# Mutating a nanobody against a CENP-V/GFA protein

The starting design is a nanobody aimed at a CENP-V/GFA domain-containing protein from Pseudomonadota.

Target: MLKGACLCGAVAWTLRDVPDSATACNCTACRRYGALWAYGHENEDISITGETEPYIRGEGLSFNFCKTCGCVAFWRGLQVNQEGRRRMAVNLRLTEPGPISSLPIDHFDGLEKWEDLPRDGRCIQDIWF

Starting nanobody: QVQLQESGGGLVQAGGSLRLSCAASGNIDSDDLMGWYRQAPGKEREFVAGIFWVGYAKYADSVKGRFTISRDNAKNTVYLQMNSLKPEDTAVYYCAVRDIFRHGRRGRKDYWGQGTQVTVSS

Predicted complex (target, then binder):
């Protein structure tokens, strides 16, 4: 089980398992937030505590941040899928570095290709710490 | 297993239209992207358009305003309406079902069709 919290502690998340990799998306929103995503579903893989404010710029999801300290804690799908499950991703920047420092990074091209670019062999600690 | 069958390609004059279809058989995870990629000779494959089960669609900048993707969830079929076609749109178009949100703990595969040729003459 992996846990993360915003800077002030008011918002926290749990992720059932440490992920195999972290996603860095280059889209206009994700690069500005500097987020590292780990994916899951609400109330399955991911649980949230505390209140957040949503920021919705498109039709697919909200970015949810702590209104006190400004940390972007997760994104949340605006609709449930066919099975009634809601997509989410937690921001791994909110956890302690140790558990995630060796994870490989999937560089997702959200601007043009909508797929992962080839991995460059670097892990989180090589470019984020 | 998922199998993808494309149809609708062909030869068309510039300014014309084509409608591509992709019927998927098997179980599609509704969190997967269904969409279209294309590859011209000597170029890398590029994203064209994609759509999720919930109806959220994404387009490459080069096709915005000219192409429209739609989805019939009951038939597991996606359509690409291509209007105002240009010679630059000439490529093999591939239908795909992809786990682009990286559910890494689950290891799901991408699925690709065999491709359909679209040729736009001047």
């Amino acid at each position: 089980m992996l846990k993360g919290a915003c800077l002030c502690g008011a918002v926290a998340w749990t992720l059932r398992d440490v992920p195999d990799s972290a996603t860095a998306c280059n889209c206009t929103a994700c690069r500005r937030y500097g987020a590292l995503w780990a994916y899951g579903h609400e109330n399955e893989d991911i649980s949230i505590t505390g209140e957040t404010e949503p920021y919705i710029r498109g039709e697919g999801l909200s970015f949810n941040f702590c209104k006190t300290c400004g940390c972007v804690a997760f994104w949340r799908g605006l609709q449930v899928n066919q099975e009634g499950r809601r997509r989410m991703a937690v921001n791994l920047r909110l956890t302690e570095p140790g558990p995630i420092s060796s994870l490989p990074i999937d560089h997702f091209d959200g601007l043009e290709k909508w797929e992962d670019l080839p991995r460059d062999g670097r892990c989180i600690q090589d470019i984020w710490f | 297993q998922v199998q993808l069958q494309e149809s609708g390609g062909g030869l068309v004059q510039a300014g014309g239209s084509l409608r591509l279809s992709c019927a998927a058989s098997g179980n599609i995870d509704s969190d997967d992207l269904m969409g279209w990629y294309r590859q011209a000779p000597g170029k890398e494959r590029e994203f064209v358009a994609g759509i999720f089960w919930v109806g959220y669609a994404k387009y490459a900048d080069s096709v915005k305003g000219r192409f429209t993707i739609s989805r019939d969830n009951a038939k597991n079929t996606v359509y690409l309406q291509m209007n105002s076609l240009k010679p630059e749109d000439t490529a093999v178009y591939y239908c795909a079902v992809r786990d682009i949100f990286r559910h890494g703990r689950r290891g799901r595969k991408d699925y690709w069709g065999q491709g359909t040729q679209v040729t736009v003459s001047s």

Structures and outcomes here come from computation, with no affinity ever measured. Numbering is sequential along each chain rather than by an antibody scheme, and residues are the binder's unless marked as the target's.

In CDR1, D31 forms a salt bridge with target R87, while CDR2 reaches target G60 and Q79. In CDR3, F101 rests against target Y39, W75 and R87, and R102 pairs with target D106 and D116. Several side chains, including framework F47, gather around target W114. Each variant is compared with the incumbent, the best design so far.

## Variant 1

Problem: What happens with V54F/R106W, in CDR2 and CDR3?

Solution: Predicted affinity is lower, and no reliable pose emerges. V54 lies against target Q79 in the incumbent, whereas R106 has no lasting contact. Either new ring may be hard to accommodate.

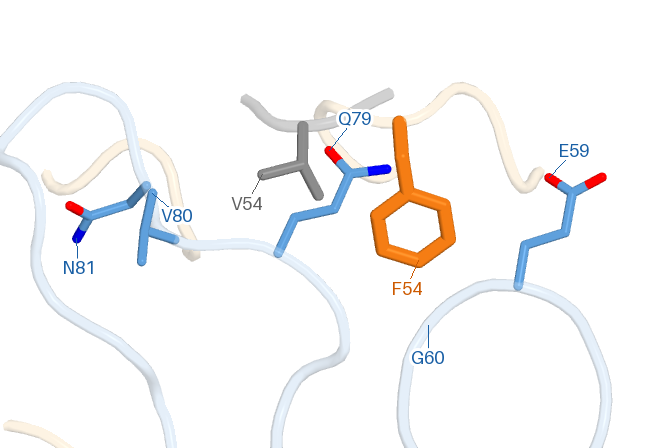
V54F near target G60 and Q79, with the old side chain gray, the new one orange and target residues blue. Each close-up shows one of several predicted models, with close polar atoms joined by dashes; the text goes by what most predictions agree on, which may be fewer bonds.

## Variant 2

Problem: How does D31L/R102Y fare?

Solution: It is predicted to weaken binding, leaving the placement uncertain. Neutral side chains cannot reproduce the salt bridges from D31 to target R87 or from R102 to target D106 and D116, a plausible cost.

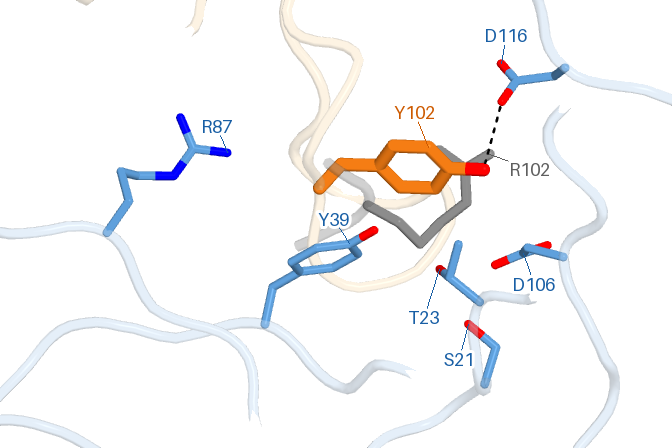
R102Y with target Y39, D106 and D116.

## Variant 3

Problem: What does S30D/R98F/G104N do, across CDR1 and CDR3?

Solution: It is predicted to strengthen binding and becomes the incumbent. D30 trades serine's hydrogen bond to target E83 for an additional one to target Q82. N104 hydrogen-bonds to the backbone of target D20, which glycine only grazed. F98 gives up the salt bridge to target E115. The pose also shifts, bringing W53 onto target G60 and G77, so no single mutation can claim the gain.

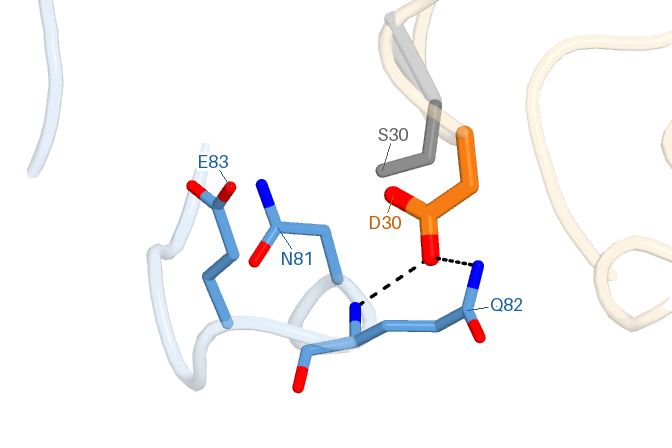
S30D beside target N81, Q82 and E83.

## Variant 4

Problem: Where does D30E/R105H leave the design?

Solution: Predicted affinity is far lower, with no dependable pose. Glutamate keeps the charge of D30 but may overshoot target Q82. Mostly neutral histidine is also a poor substitute for R105, which pairs with target D106 and D116 in this incumbent.

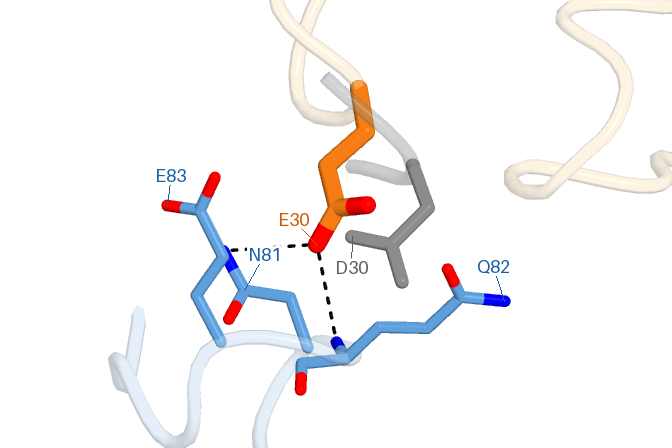
D30E near target N81 and Q82.

## Variant 5

Problem: What follows from G55R/F101E?

Solution: The pair is predicted to weaken binding greatly, and the complex cannot be placed with confidence. G55 makes a backbone hydrogen bond with target G60, where arginine may lack room. Glutamate probably suits the aromatic surface of target Y39 and W75 less well than F101 does.

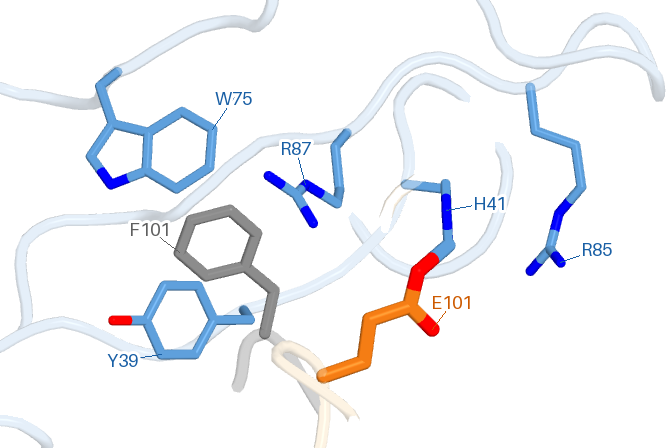
F101E among target Y39, W75 and R87.

## Variant 6

Problem: D30S/H103P/N104G restores two starting residues and adds a CDR3 proline. What results?

Solution: Predicted affinity is lower. S30 returns to target E83, and G104 only brushes target D20. H103 hydrogen-bonds to the backbone of target D17 and Y39, whereas proline, unable to donate a hydrogen bond, leans on target D45. These lost bonds may explain the decline.

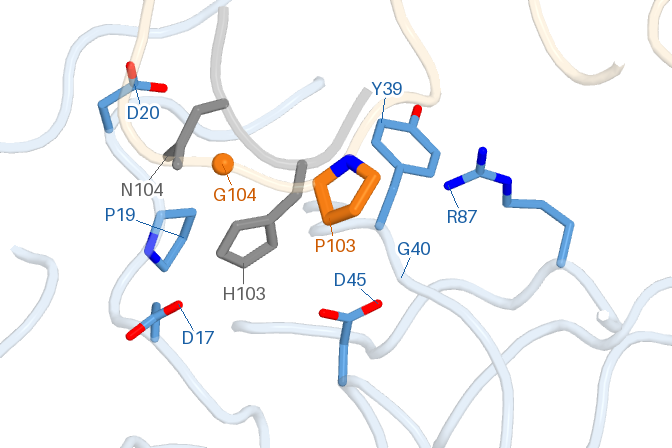
H103P/N104G near target D17, D20, Y39 and D45.

## Variant 7

Problem: How does D31W/K58E/N104H, touching all three CDRs, compare?

Solution: It is predicted to weaken binding sharply and yields no trustworthy pose. Tryptophan removes the charge facing target R87, glutamate reverses the charge beside target W114, and histidine replaces the asparagine bonded to target D20. Any could contribute.

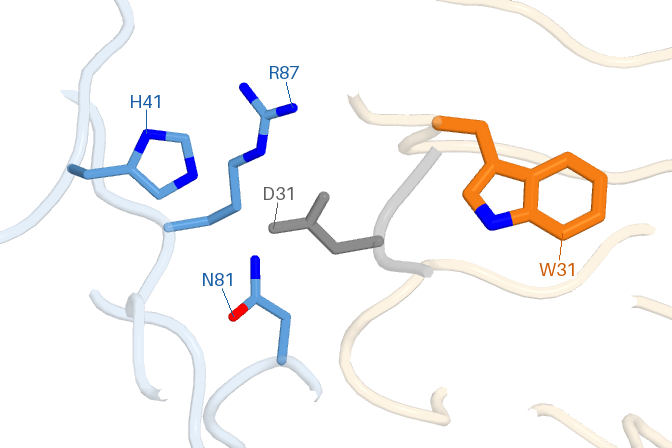
D31W near target H41 and R87, with the variant laid onto the earlier pose.

## Variant 8

Problem: What about D30T/D31K/N104R?

Solution: Predicted affinity falls steeply, and the binding mode is unresolved. Lysine would put a positive charge by target R87, inviting repulsion. The hydrogen bonds from D30 to target Q82 and from N104 to target D20 are also at risk.

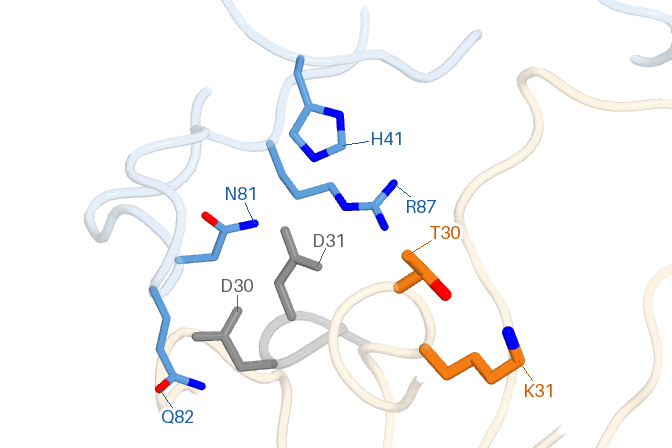
D31K/D30T near target Q82 and R87, with the variant laid onto the earlier pose.

## Variant 9

Problem: What is the effect of L33W/R106N, in CDR1 and CDR3?

Solution: Predicted affinity is higher, and both mutations carry forward. W33 meets target W114 as leucine did, perhaps offering a broader surface. N106 retains the hydrogen bond to target D20, which uses the binder's backbone and needs no arginine. The unchanged partners leave the cause open.

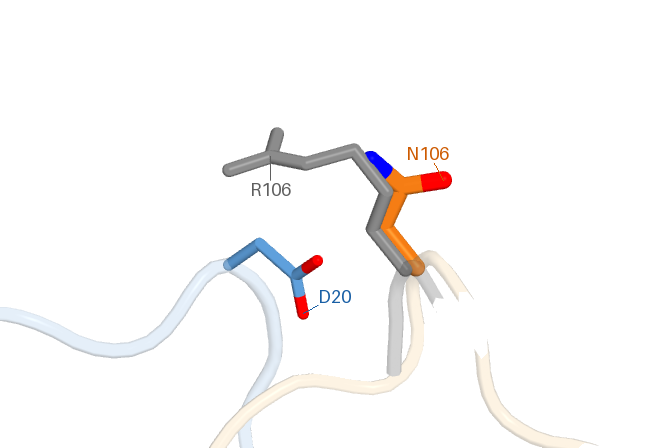
R106N beside target D20.

## Variant 10

Problem: How does K58R/D110S, in CDR2 and CDR3, perform?

Solution: This variant is predicted to strengthen binding and takes over as incumbent. R58 stays against target W114, where its flat, charged group may suit the ring better than lysine's tip. Position 110 has no persistent contact before or after. Elsewhere, W53 gains target W75 and G55 bonds to target G60, although D32 loses a salt bridge to target R87. Neither mutation is isolated.

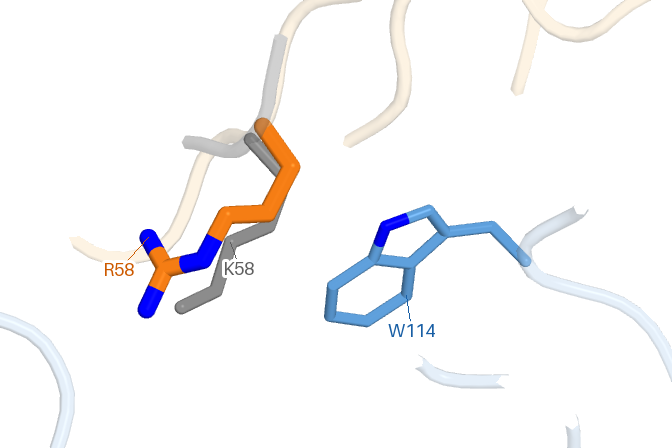
K58R beside target W114.

## Variant 11

Problem: What comes of G55I/R108K?

Solution: Predicted affinity is much lower, and the pose moves. In the incumbent, R108 pairs with target D106 and D116 and hydrogen-bonds to target T23. Lysine loses those bonds and approaches the like charge of target R119, suggesting that charge alone is insufficient. I55 touches target G60 and Q79 but forfeits glycine's backbone bond.

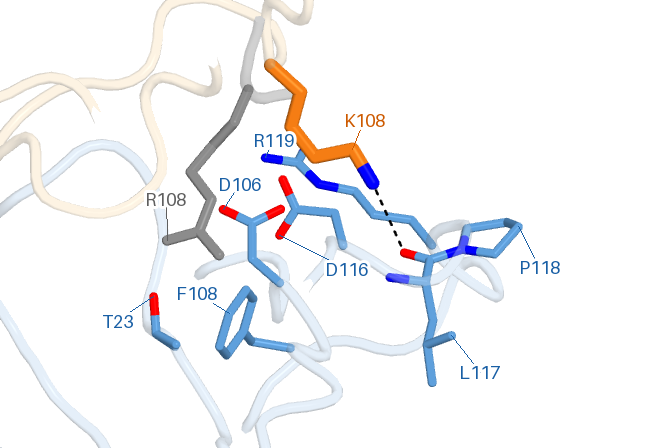
R108K among target T23, D106, D116 and R119.

## Variant 12

Problem: How does R58H/N104G/R108S compare?

Solution: It is predicted to weaken binding substantially. H58 still meets target W114, but G104 loses a backbone bond to target R119. S108 offers one hydrogen bond to target D116, probably poor compensation for arginine's salt bridges.

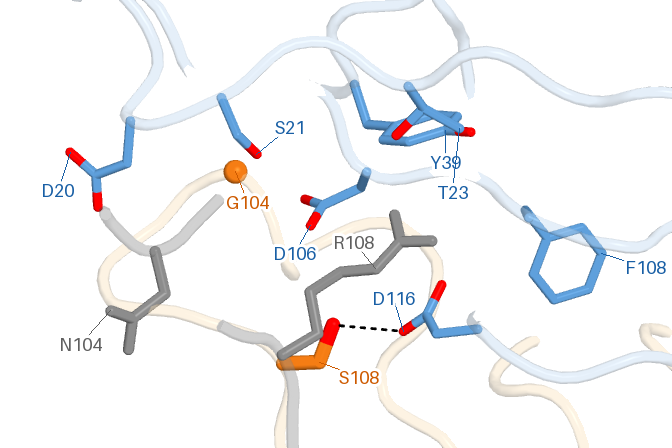
R108S/N104G near target D20, D106 and D116.

## Variant 13

Problem: And I100G/N104G/R108S, entirely within CDR3?

Solution: Predicted affinity is far lower, with a shifted pose. G100 makes a backbone bond to target R87 but loses isoleucine's hydrophobic contact with target F108. S108 scarcely reaches target D116. G104 keeps its bond to target R119 here, so that bond does not require asparagine.

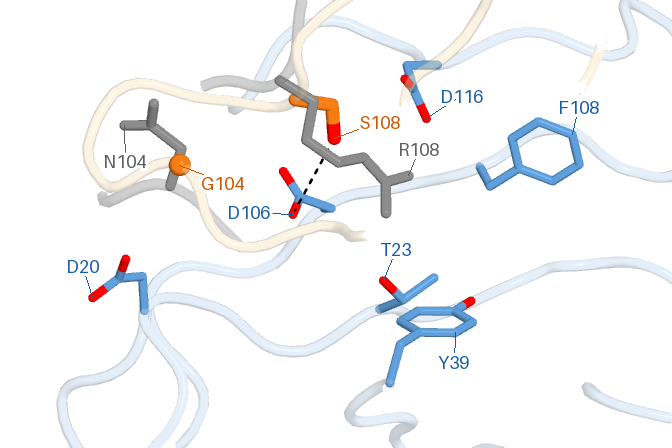
R108S/N104G with target T23, D106 and D116.

## Variant 14

Problem: What does G55F/N104Q bring?

Solution: It is predicted to weaken binding. Q104 preserves the backbone bond to target R119. F55 rests on target Q79, but positions 53 and 55 both lose hydrogen bonds to target G60. A side chain at 55 may prevent the close approach that glycine allows.

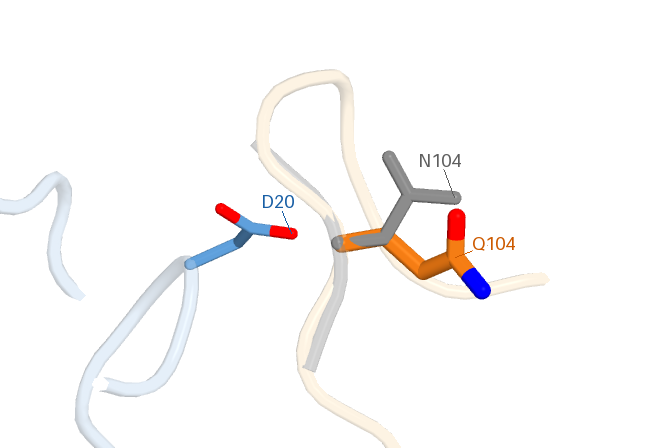
N104Q near target D20.

## Variant 15

Problem: What happens with the CDR3 neighbors G107A/R108D?

Solution: Predicted affinity drops markedly. Where glycine skimmed target R119, A107 contacts target D106 and D116. D108 turns from those acids to target R119, plausibly because they now repel it. The new contacts apparently cannot replace the salt bridges.

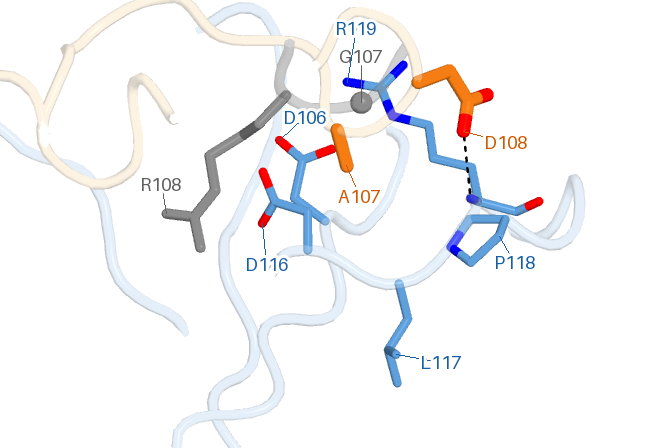
R108D/G107A near target D106, D116 and R119, with the old binder laid onto the new pose.

## Variant 16

Problem: How does D30H/H103K fare?

Solution: The pair is predicted to weaken binding considerably. H30 loses both hydrogen bonds to target Q82. H103 nestles among target P19, D20, A38 and Y39, with hydrogen bonds to target S21 and Y39, while lysine retains only target D20. The ring's shape seems more useful here than a positive charge.

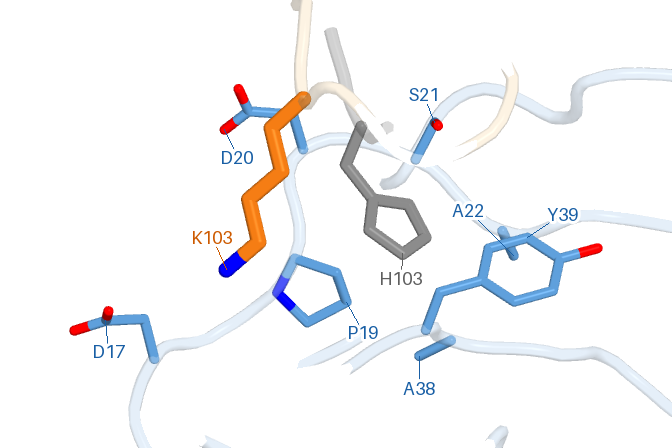
H103K among target P19, D20, S21 and Y39.

## Variant 17

Problem: What does D31R/F98M do?

Solution: Predicted affinity is lower. M98 lies against target E115 as phenylalanine does. R31 loses aspartate's bonds to target H41 and R87 and finds no stable partner. That loss is the likelier cause, even though D32 picks up a salt bridge to target R87.

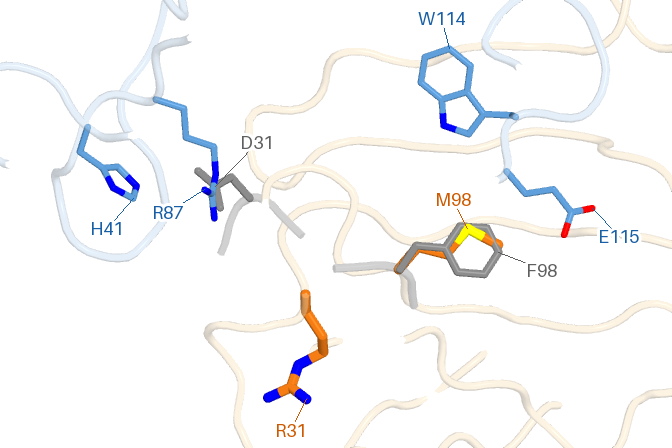
F98M/D31R with target H41, R87 and E115.

## What this target wants

The best design is variant 10, carrying S30D/L33W/K58R/R98F/G104N/R106N/D110S. Its modelled interface is confident, and its predicted affinity is far higher than the starting design's.

Final nanobody: QVQLQESGGGLVQAGGSLRLSCAASGNIDDDDWMGWYRQAPGKEREFVAGIFWVGYARYADSVKGRFTISRDNAKNTVYLQMNSLKPEDTAVYYCAVFDIFRHNRNGRKSYWGQGTQVTVSS

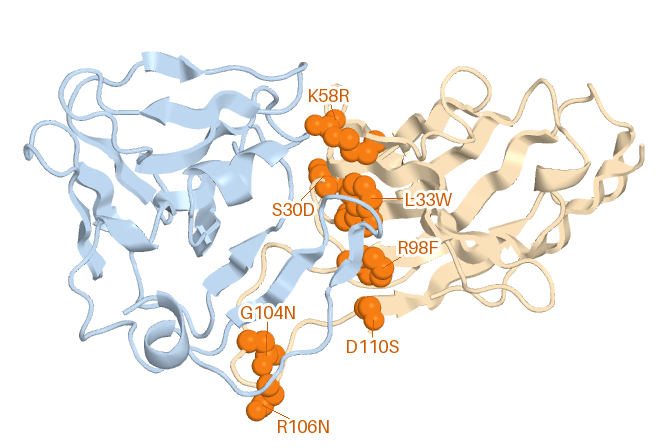
The final complex, with the target pale blue, the binder pale orange and side chains that differ from the start as orange spheres.

Because mutations always come in groups, individual preferences remain inferences. The predictions favor aspartates in CDR1: D30 for hydrogen bonds to target Q82, and D31 for target H41 and R87. They also favor a CDR3 arginine, here R108, facing target D106 and D116.

Broad side chains supply much of the packing. W33, F47 and R58 surround target W114, W53 and F101 meet target W75 and R87, and I100 covers target F108. H103 combines packing with hydrogen bonding around target S21 and Y39, while G55 leaves room for backbone contact with target G60.

The predictions argue against removing or reversing the charge at 31, replacing arginine at 108 even with lysine, adding bulk at 55, or giving up the rings at 101 and 103.